# Substitutions in a nanobody against a type III secretion protein

The target was a type III secretion protein from Gammaproteobacteria.

Target sequence: MTDEKLIKTLADIGFMASSVGMSKHAFGIFSALESARPDSVLPTLGFALTFINKKMNQEALEILHKEAIPKDPDNPTVKAFIGMALMMEGRNMEGEDYLTTANKEGDEETSTMAKELLKNIRKG

Starting nanobody, numbered sequentially along the chain: QVQLQESGGGLVQAGGSLRLSCTTSGRTFSELNMSWFRQAPGEEREFVGAISKDGGSTDYADSVKGRFTISRDNAKNTFYLQMNSLKTEDTAVYYCAAIYSSPSTEAEFYRYWGQGTQVTVSS

Folding the sequences together gives this model.
């Protein structure tokens, strides 16, 4: 198994743990990924999602701006997560700006996520 | 990247005093709210106290109020736990923790942790 394939598999498990409320396990997985890839933005996104799922949207915004942006300033997935955290805080106009960019510039997964979030904002 | 390092632990007699230090790396110190936790063997991490990023607000666990003082020196990227009137039940590994948003008494809400420093209070 290649290192990149292992990294992606572990990240997928971490995101699943986050989504089902297993926050300690998610933090453990993303901490391990961060140690293995200190310059990667991926573990930072995992921490941010876990904070969003714990209703700690302001902490998610802080780490996205202060840690994720410096690692990869123009990353559309980072913008999508910022948009998501803003939306969850009720800051829909700011979130829409980020999500529109992420939808336009992101890969299929990022664009799909951004489209779904934009749909929710625009329904009202 | 936030990295935290505790120091100042050791062996002290009951009634004595000890000062712990926690340093951070990088430019983020002034943006962080800081907390101390402690863990005795076989127990969960217990909140000790917290200080806001601007130093204007502090909070303490009831078990340490009046005996422990948290302070910070942003010029040195360091925050402190001054422990006075130490008791044997204060024996634990002491951890500093950091968060950008509001401090919490729950350890599970902190992502950034030091490796801990042992404090042993002998009778």
């Amino acid at each position: 198994m290649t290192d990149e394939k292992l990294i992606k598999t572990l990240a997928d498990i971490g995101f699943m743990a986050s989504s089902v409320g297993m926050s300690k396990h998610a933090f453990g997985i993303f901490s391990a990924l961060e140690s293995a890839r200190p310059d990667s933005v991926l573990p930072t996104l995992g921490f941010a999602l876990t904070f969003i799922n714990k209703k700690m949207n302001q902490e998610a915004l802080e780490i996205l701006h202060k840690e994720a942006i410096p690692k990869d300033p123009d990353n559309p997935t980072v913008k999508a997560f910022i948009g998501m955290a803003l939306m969850m805080e009720g800051r829909n106009m700011e979130g829409e700006d980020y999500l529109t960019t992420a939808n336009k510039e992101g890969d299929e997964e990022t664009s799909t996520m951004a489209k779904e979030l934009l749909k929710n904002i625009r329904k009202g | 990247q936030v990295q935290l390092q505790e120091s100042g632990g050791g062996l002290v007699q009951a009634g004595g005093s000890l000062r712990l230090s926690c340093t951070t790396s990088g430019r983020t110190f002034s943006e962080l709210n800081m907390s101390w936790f402690r863990q005795a063997p076989g127990e969960e991490r217990e909140f000790v106290g917290a200080i806001s990023k601007d130093g204007g607000s502090t909070d303490y666990a009831d078990s340490v109020k009046g005996r422990f003082t948290i302070s910070r020196d942003n010029a040195k990227n360091t925050f402190y736990l001054q422990m006075n009137s130490l008791k044997t039940e204060d024996t634990a590994v002491y951890y500093c923790a950091a968060i950008y948003s509001s401090p919490s008494t729950e350890a599970e809400f902190y992502r950034y942790w030091g490796q801990g420093t042992q404090v042993t209070v002998s009778s």

Every structure and binding outcome described here was computed, and none was measured.

## Y100E

The substitution Y100E, in CDR3 of the starting nanobody, greatly reduced predicted binding. In the parent, the tyrosine lay against target residues E59, E62, I63 and K66, with a hydrogen bond to E67 and a backbone hydrogen bond to E59. The mutant could not be placed reliably on the target. Glutamate probably suited this site poorly because it removed the ring and brought a negative charge among acidic neighbours. Y100 was retained.

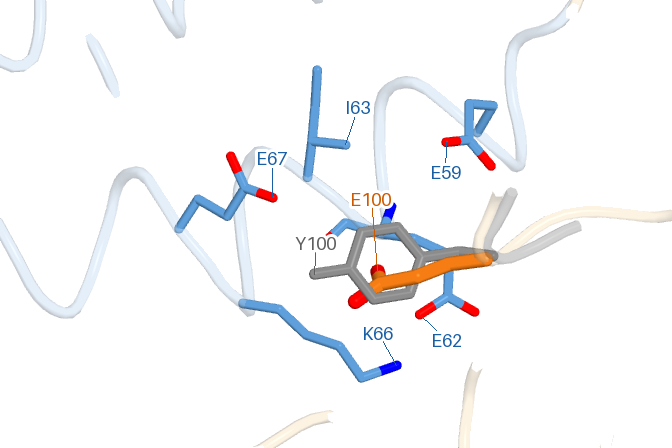
Y100E laid onto the parent's pose, with the old side chain in gray, the new one in orange and target residues E59, E62, I63, K66 and E67 in blue. Dashes in these pictures mark polar contacts in a single prediction; only those that persist from model to model count as bonds in the text.

## F109I

In CDR3, F109I was predicted to be neutral. Phenylalanine had touched the target's K54 and M56, whereas isoleucine reached only M56. The aromatic ring and its contact with the lysine therefore appeared dispensable. With nothing gained, the parent stayed as it was.

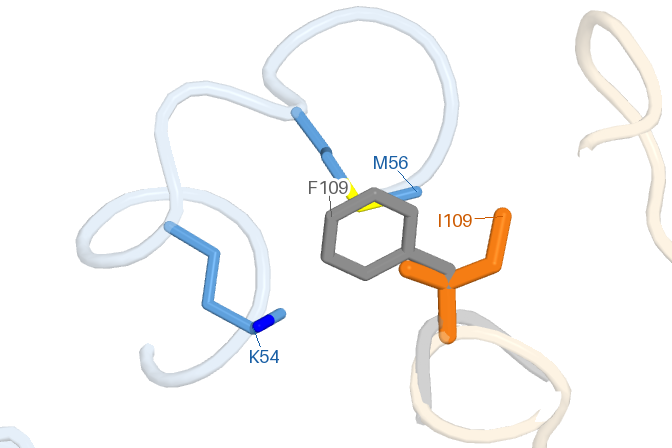
F109I beside target residues K54 and M56.

## I99T

Predicted binding was sharply reduced by I99T, also in CDR3. The isoleucine had rested against the target's E59, and with threonine no dependable binding mode emerged. Threonine keeps the branched shape but is smaller and more polar, which suggested that nonpolar bulk mattered here. The substitution was discarded.

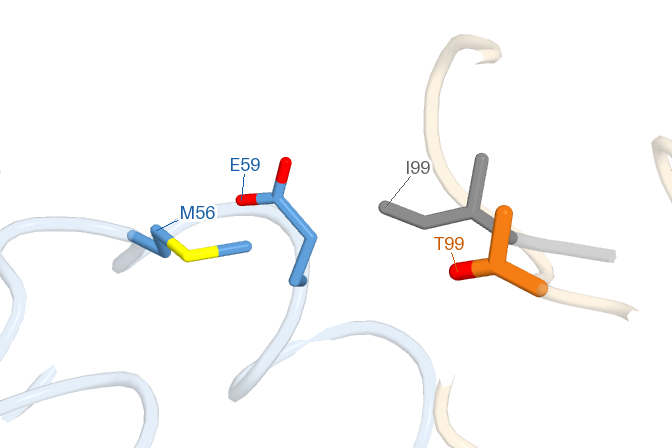
I99T with target residues M56 and E59.

## Y100I

The CDR3 substitution Y100I was predicted to be deleterious and was not kept. The mutant's position on the target was uncertain, so no new contacts could be assigned. Hydrophobicity alone seemed insufficient: isoleucine has neither the broad ring that had spanned the target's E59, E62, I63 and K66 nor a hydroxyl to offer E67.

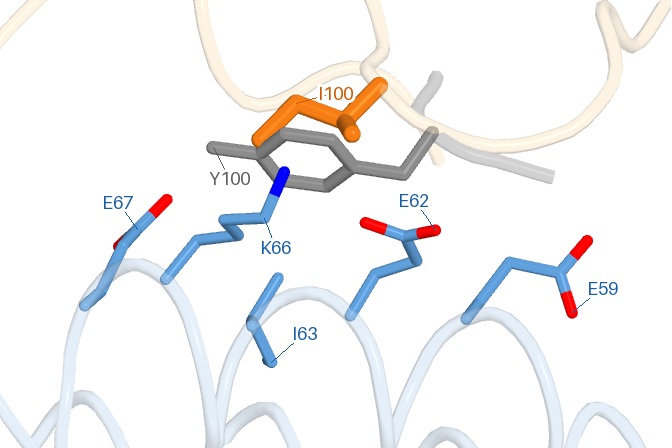
Y100I among target residues E59, E62, I63, K66 and E67.

## E31Q

E31Q, in CDR1, left predicted binding essentially unchanged. The glutamate had both touched the target's K66 and formed a salt bridge with it. Glutamine, similar in size but uncharged, preserved only the packing. The charge pair evidently contributed little, as is common for salt bridges exposed to water. The parent kept E31.

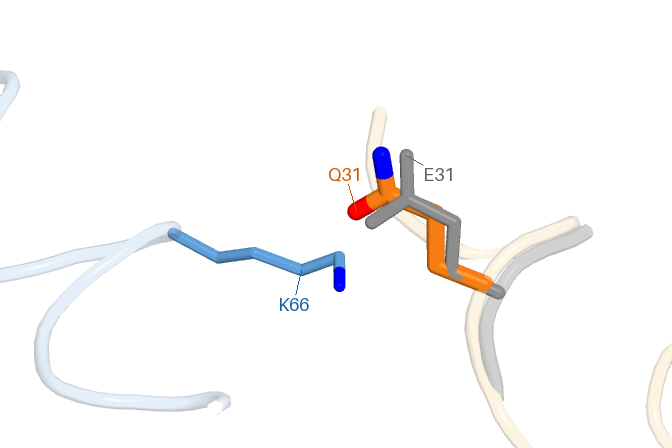
E31Q next to target residue K66.

## S102A

The prediction for S102A, in CDR3, was neutral. Neither serine nor alanine made a persistent contact with the target, so removing the hydroxyl apparently cost the interface nothing. The substitution was not carried forward.

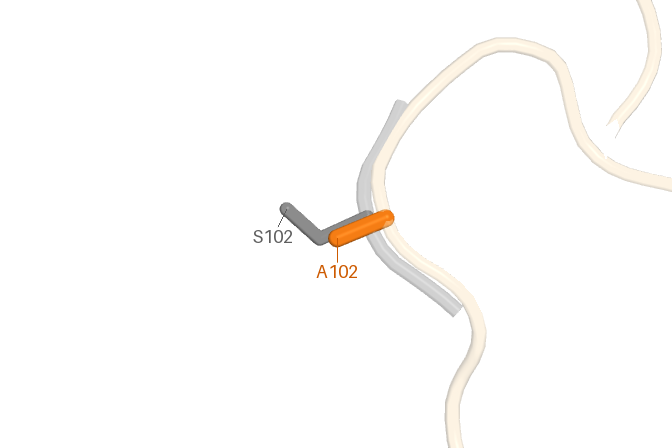
S102A, with no target residue near enough to be drawn.

## I99A

With I99A in CDR3, predicted binding was reduced. Alanine removed most of the side chain that had met the target's E59, and the complex had no trustworthy arrangement. Both smaller replacements thus pointed to a need for isoleucine's bulk, whether for packing or for shaping the loop. Threonine's larger penalty may have reflected its added polarity. I99 remained.

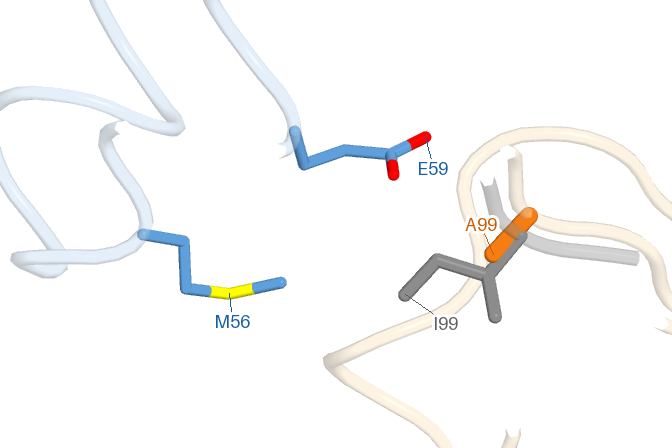
I99A near target residues M56 and E59.

## R111D

R111D, a charge reversal in CDR3, was predicted to be strongly deleterious. The arginine had formed salt bridges with the target's E34 and E67 while lying against F47 and F51. No convincing complex was obtained for the mutant. Aspartate was probably too short to cover those rings and would be repelled by both glutamates, so R111 was retained.

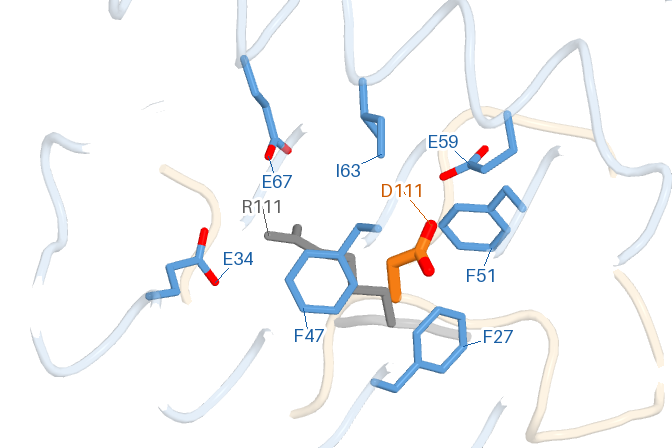
R111D laid onto the parent's pose, with target residues including E34, F47, F51 and E67.

## A107E

Predicted binding was about the same after A107E, in CDR3. Alanine had made no lasting contact, while glutamate formed a salt bridge with the target's K24. The attraction may have been offset by the cost of taking water away from the charges. As at nanobody position 31, a modelled salt bridge was a poor guide to the outcome. The substitution was not adopted.

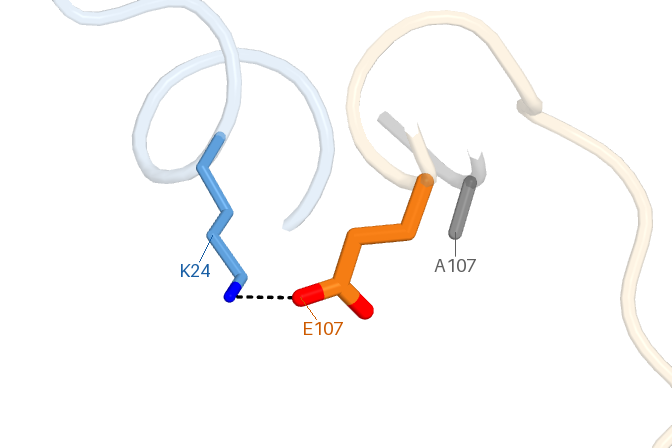
A107E with target residue K24.

## S104Q

In CDR3, S104Q improved predicted binding. Serine had not engaged the target consistently, but the longer glutamine reached M56, in a target loop. Although glutamine ends in a polar amide, its methylene groups can lie against methionine, and this added packing plausibly explained the gain. The S104Q mutant became the parent.

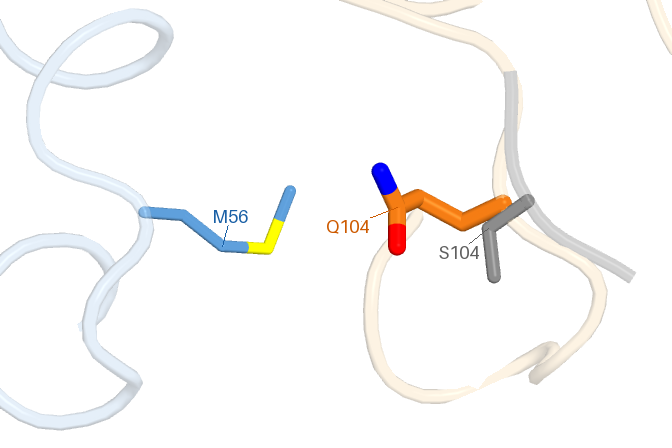
S104Q beside target residue M56.

## Y100V

Made in CDR3 of the new parent, Y100V greatly reduced predicted binding. Valine kept the backbone hydrogen bond to the target's E59 and touched Q58, but lost the tyrosine's other interactions. The nanobody shifted: its E31 left target K66, and its S101 no longer lay against Q58 and E59.

New contacts appeared, including a salt bridge from nanobody R27 to target E62, but did not compensate. The small, branched side chain seemed unable to hold the original orientation, and the mutant was set aside.

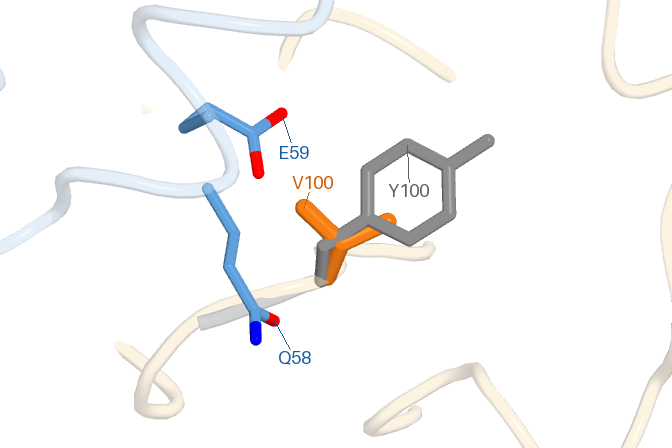
Y100V with target residues Q58 and E59, the parent laid onto the mutant's pose.

## S101G

S101G, in CDR3, was predicted to be deleterious. Serine had nestled against the target's Q58 and E59, hydrogen bonding to E59 through both side chain and backbone. Glycine preserved only the backbone bond, and the nanobody's Y100 also lost its hydrogen bond to target E67. The serine may therefore have helped to position its neighbour, a role that flexible glycine would fill poorly. S101 was kept.

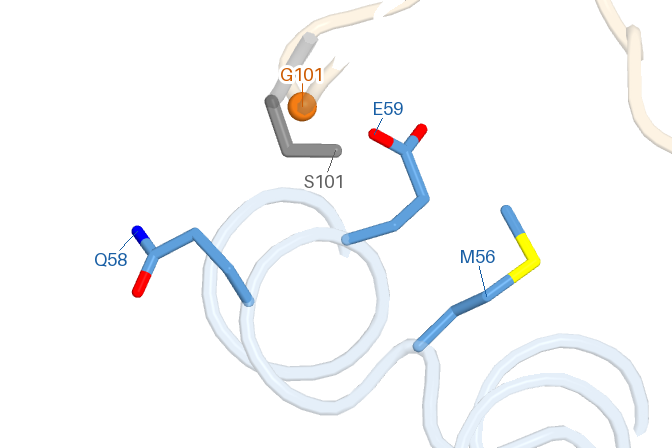
S101G with target residues M56, Q58 and E59.

## Y110N

The CDR3 substitution Y110N caused a large reduction in predicted binding and was dropped. The tyrosine had only grazed the target's F27, yet the mutant had no well-defined placement. Direct contacts did not explain this result. One possibility was that the ring supported the conformation of CDR3, including the adjacent R111.

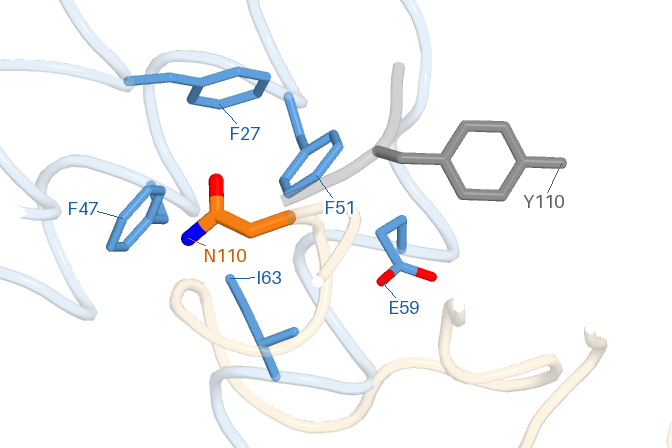
Y110N laid onto the parent's pose, with target residues F27, F47, F51, E59 and I63.

## Y100H

Predicted binding was reduced by Y100H in CDR3. Histidine touched the target's Q58 and kept the backbone hydrogen bond to E59, but no longer engaged E62, I63, K66 or E67. The nanobody moved, bringing its I99 and S101 against target M56 and letting Q104 hydrogen bond to target K54, while E31 and S101 lost their earlier packing. A smaller aromatic ring apparently lacked the reach of tyrosine, which stayed in the parent.

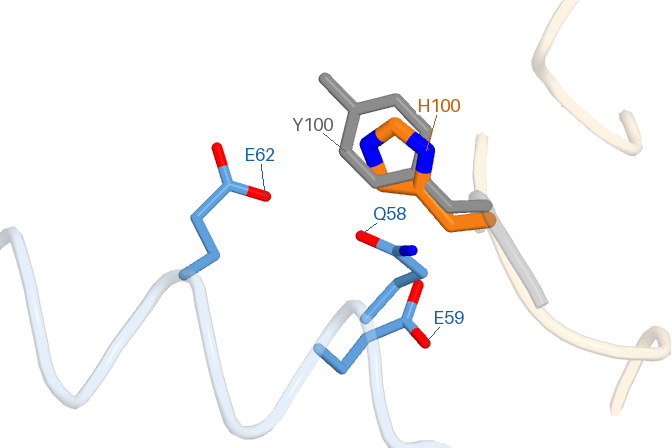
Y100H with target residues Q58, E59 and E62, the parent laid onto the mutant's pose.

## Y100I on the S104Q parent

Y100I, now giving the CDR3 combination Y100I+S104Q, was predicted to be deleterious relative to the parent. This time a shifted complex was modelled, in which isoleucine met the target's Q58 and retained the backbone hydrogen bond to E59. As with valine, nanobody R27 gained a salt bridge to target E62, while E31 and S101 gave up their previous packing. S104Q evidently did not remove the need for tyrosine, and Y100I was again discarded.

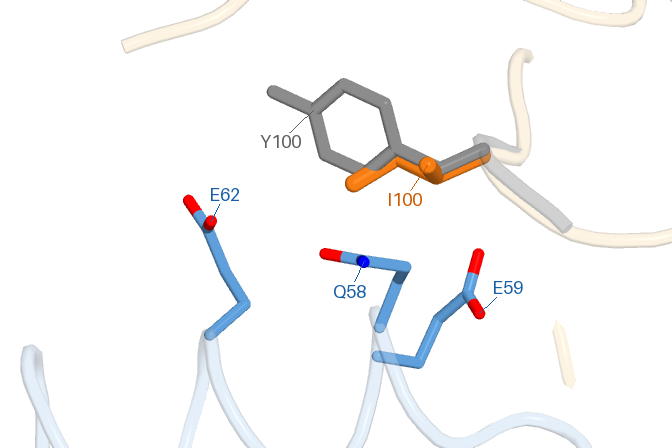
Y100I with target residues Q58, E59 and E62, the parent laid onto the mutant's pose.

## F109N

In CDR3, F109N was predicted to be beneficial. Asparagine maintained the contact with the target's M56 and replaced phenylalanine's packing against K54 with a hydrogen bond. Meanwhile, the nanobody's E108 lost its salt bridge to that lysine. Because isoleucine had been neutral here, albeit in the earlier parent, the gain probably came from giving K54 a polar partner rather than simply from removing the ring. F109N was carried forward.

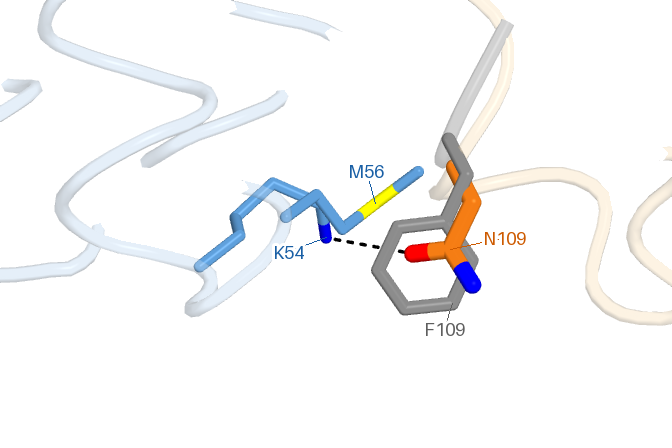
F109N beside target residues K54 and M56.

## S104Q+F109N

The best design overall was S104Q+F109N, with a confidently modelled interface and greatly improved predicted binding relative to the starting nanobody.

Final sequence: QVQLQESGGGLVQAGGSLRLSCTTSGRTFSELNMSWFRQAPGEEREFVGAISKDGGSTDYADSVKGRFTISRDNAKNTFYLQMNSLKTEDTAVYYCAAIYSSPQTEAENYRYWGQGTQVTVSS

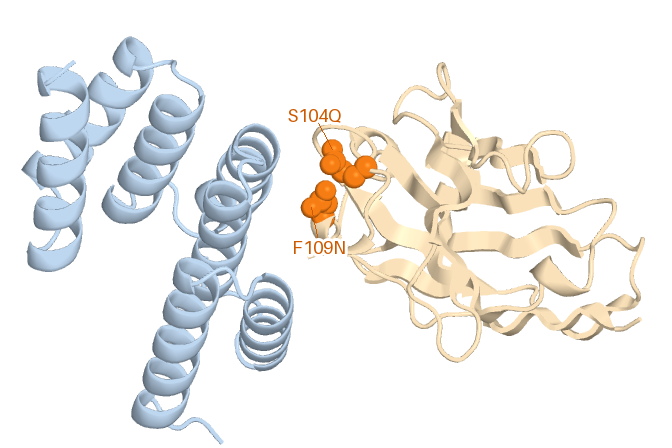
The whole final complex, with the target in pale blue, the nanobody in pale orange and the Q104 and N109 side chains as orange spheres.

## What the predictions favored

CDR3 carried most of the interface, against a largely helical target surface rich in glutamates. The predictions favored tyrosine at nanobody position 100, where its ring spanned a helix and its hydroxyl could reach target E67. They favored arginine at 111, whose length and positive charge suited the target's E34, E67, F47 and F51. Around these, they preferred bulky, nonpolar I99, hydrogen-bonding S101 and aromatic Y110, whose role may have been structural.

The gains came near the target's K54 and M56, from neutral amides: a glutamine at 104 long enough to reach the methionine, and an asparagine at 109 able to hydrogen bond to the lysine.

The changes to avoid were acidic residues at 100 or 111 and smaller side chains at 99, 100, 101 or 110. Removing the salt bridge at 31, adding one at 107 or trimming the side chain at 102 made little difference to predicted binding.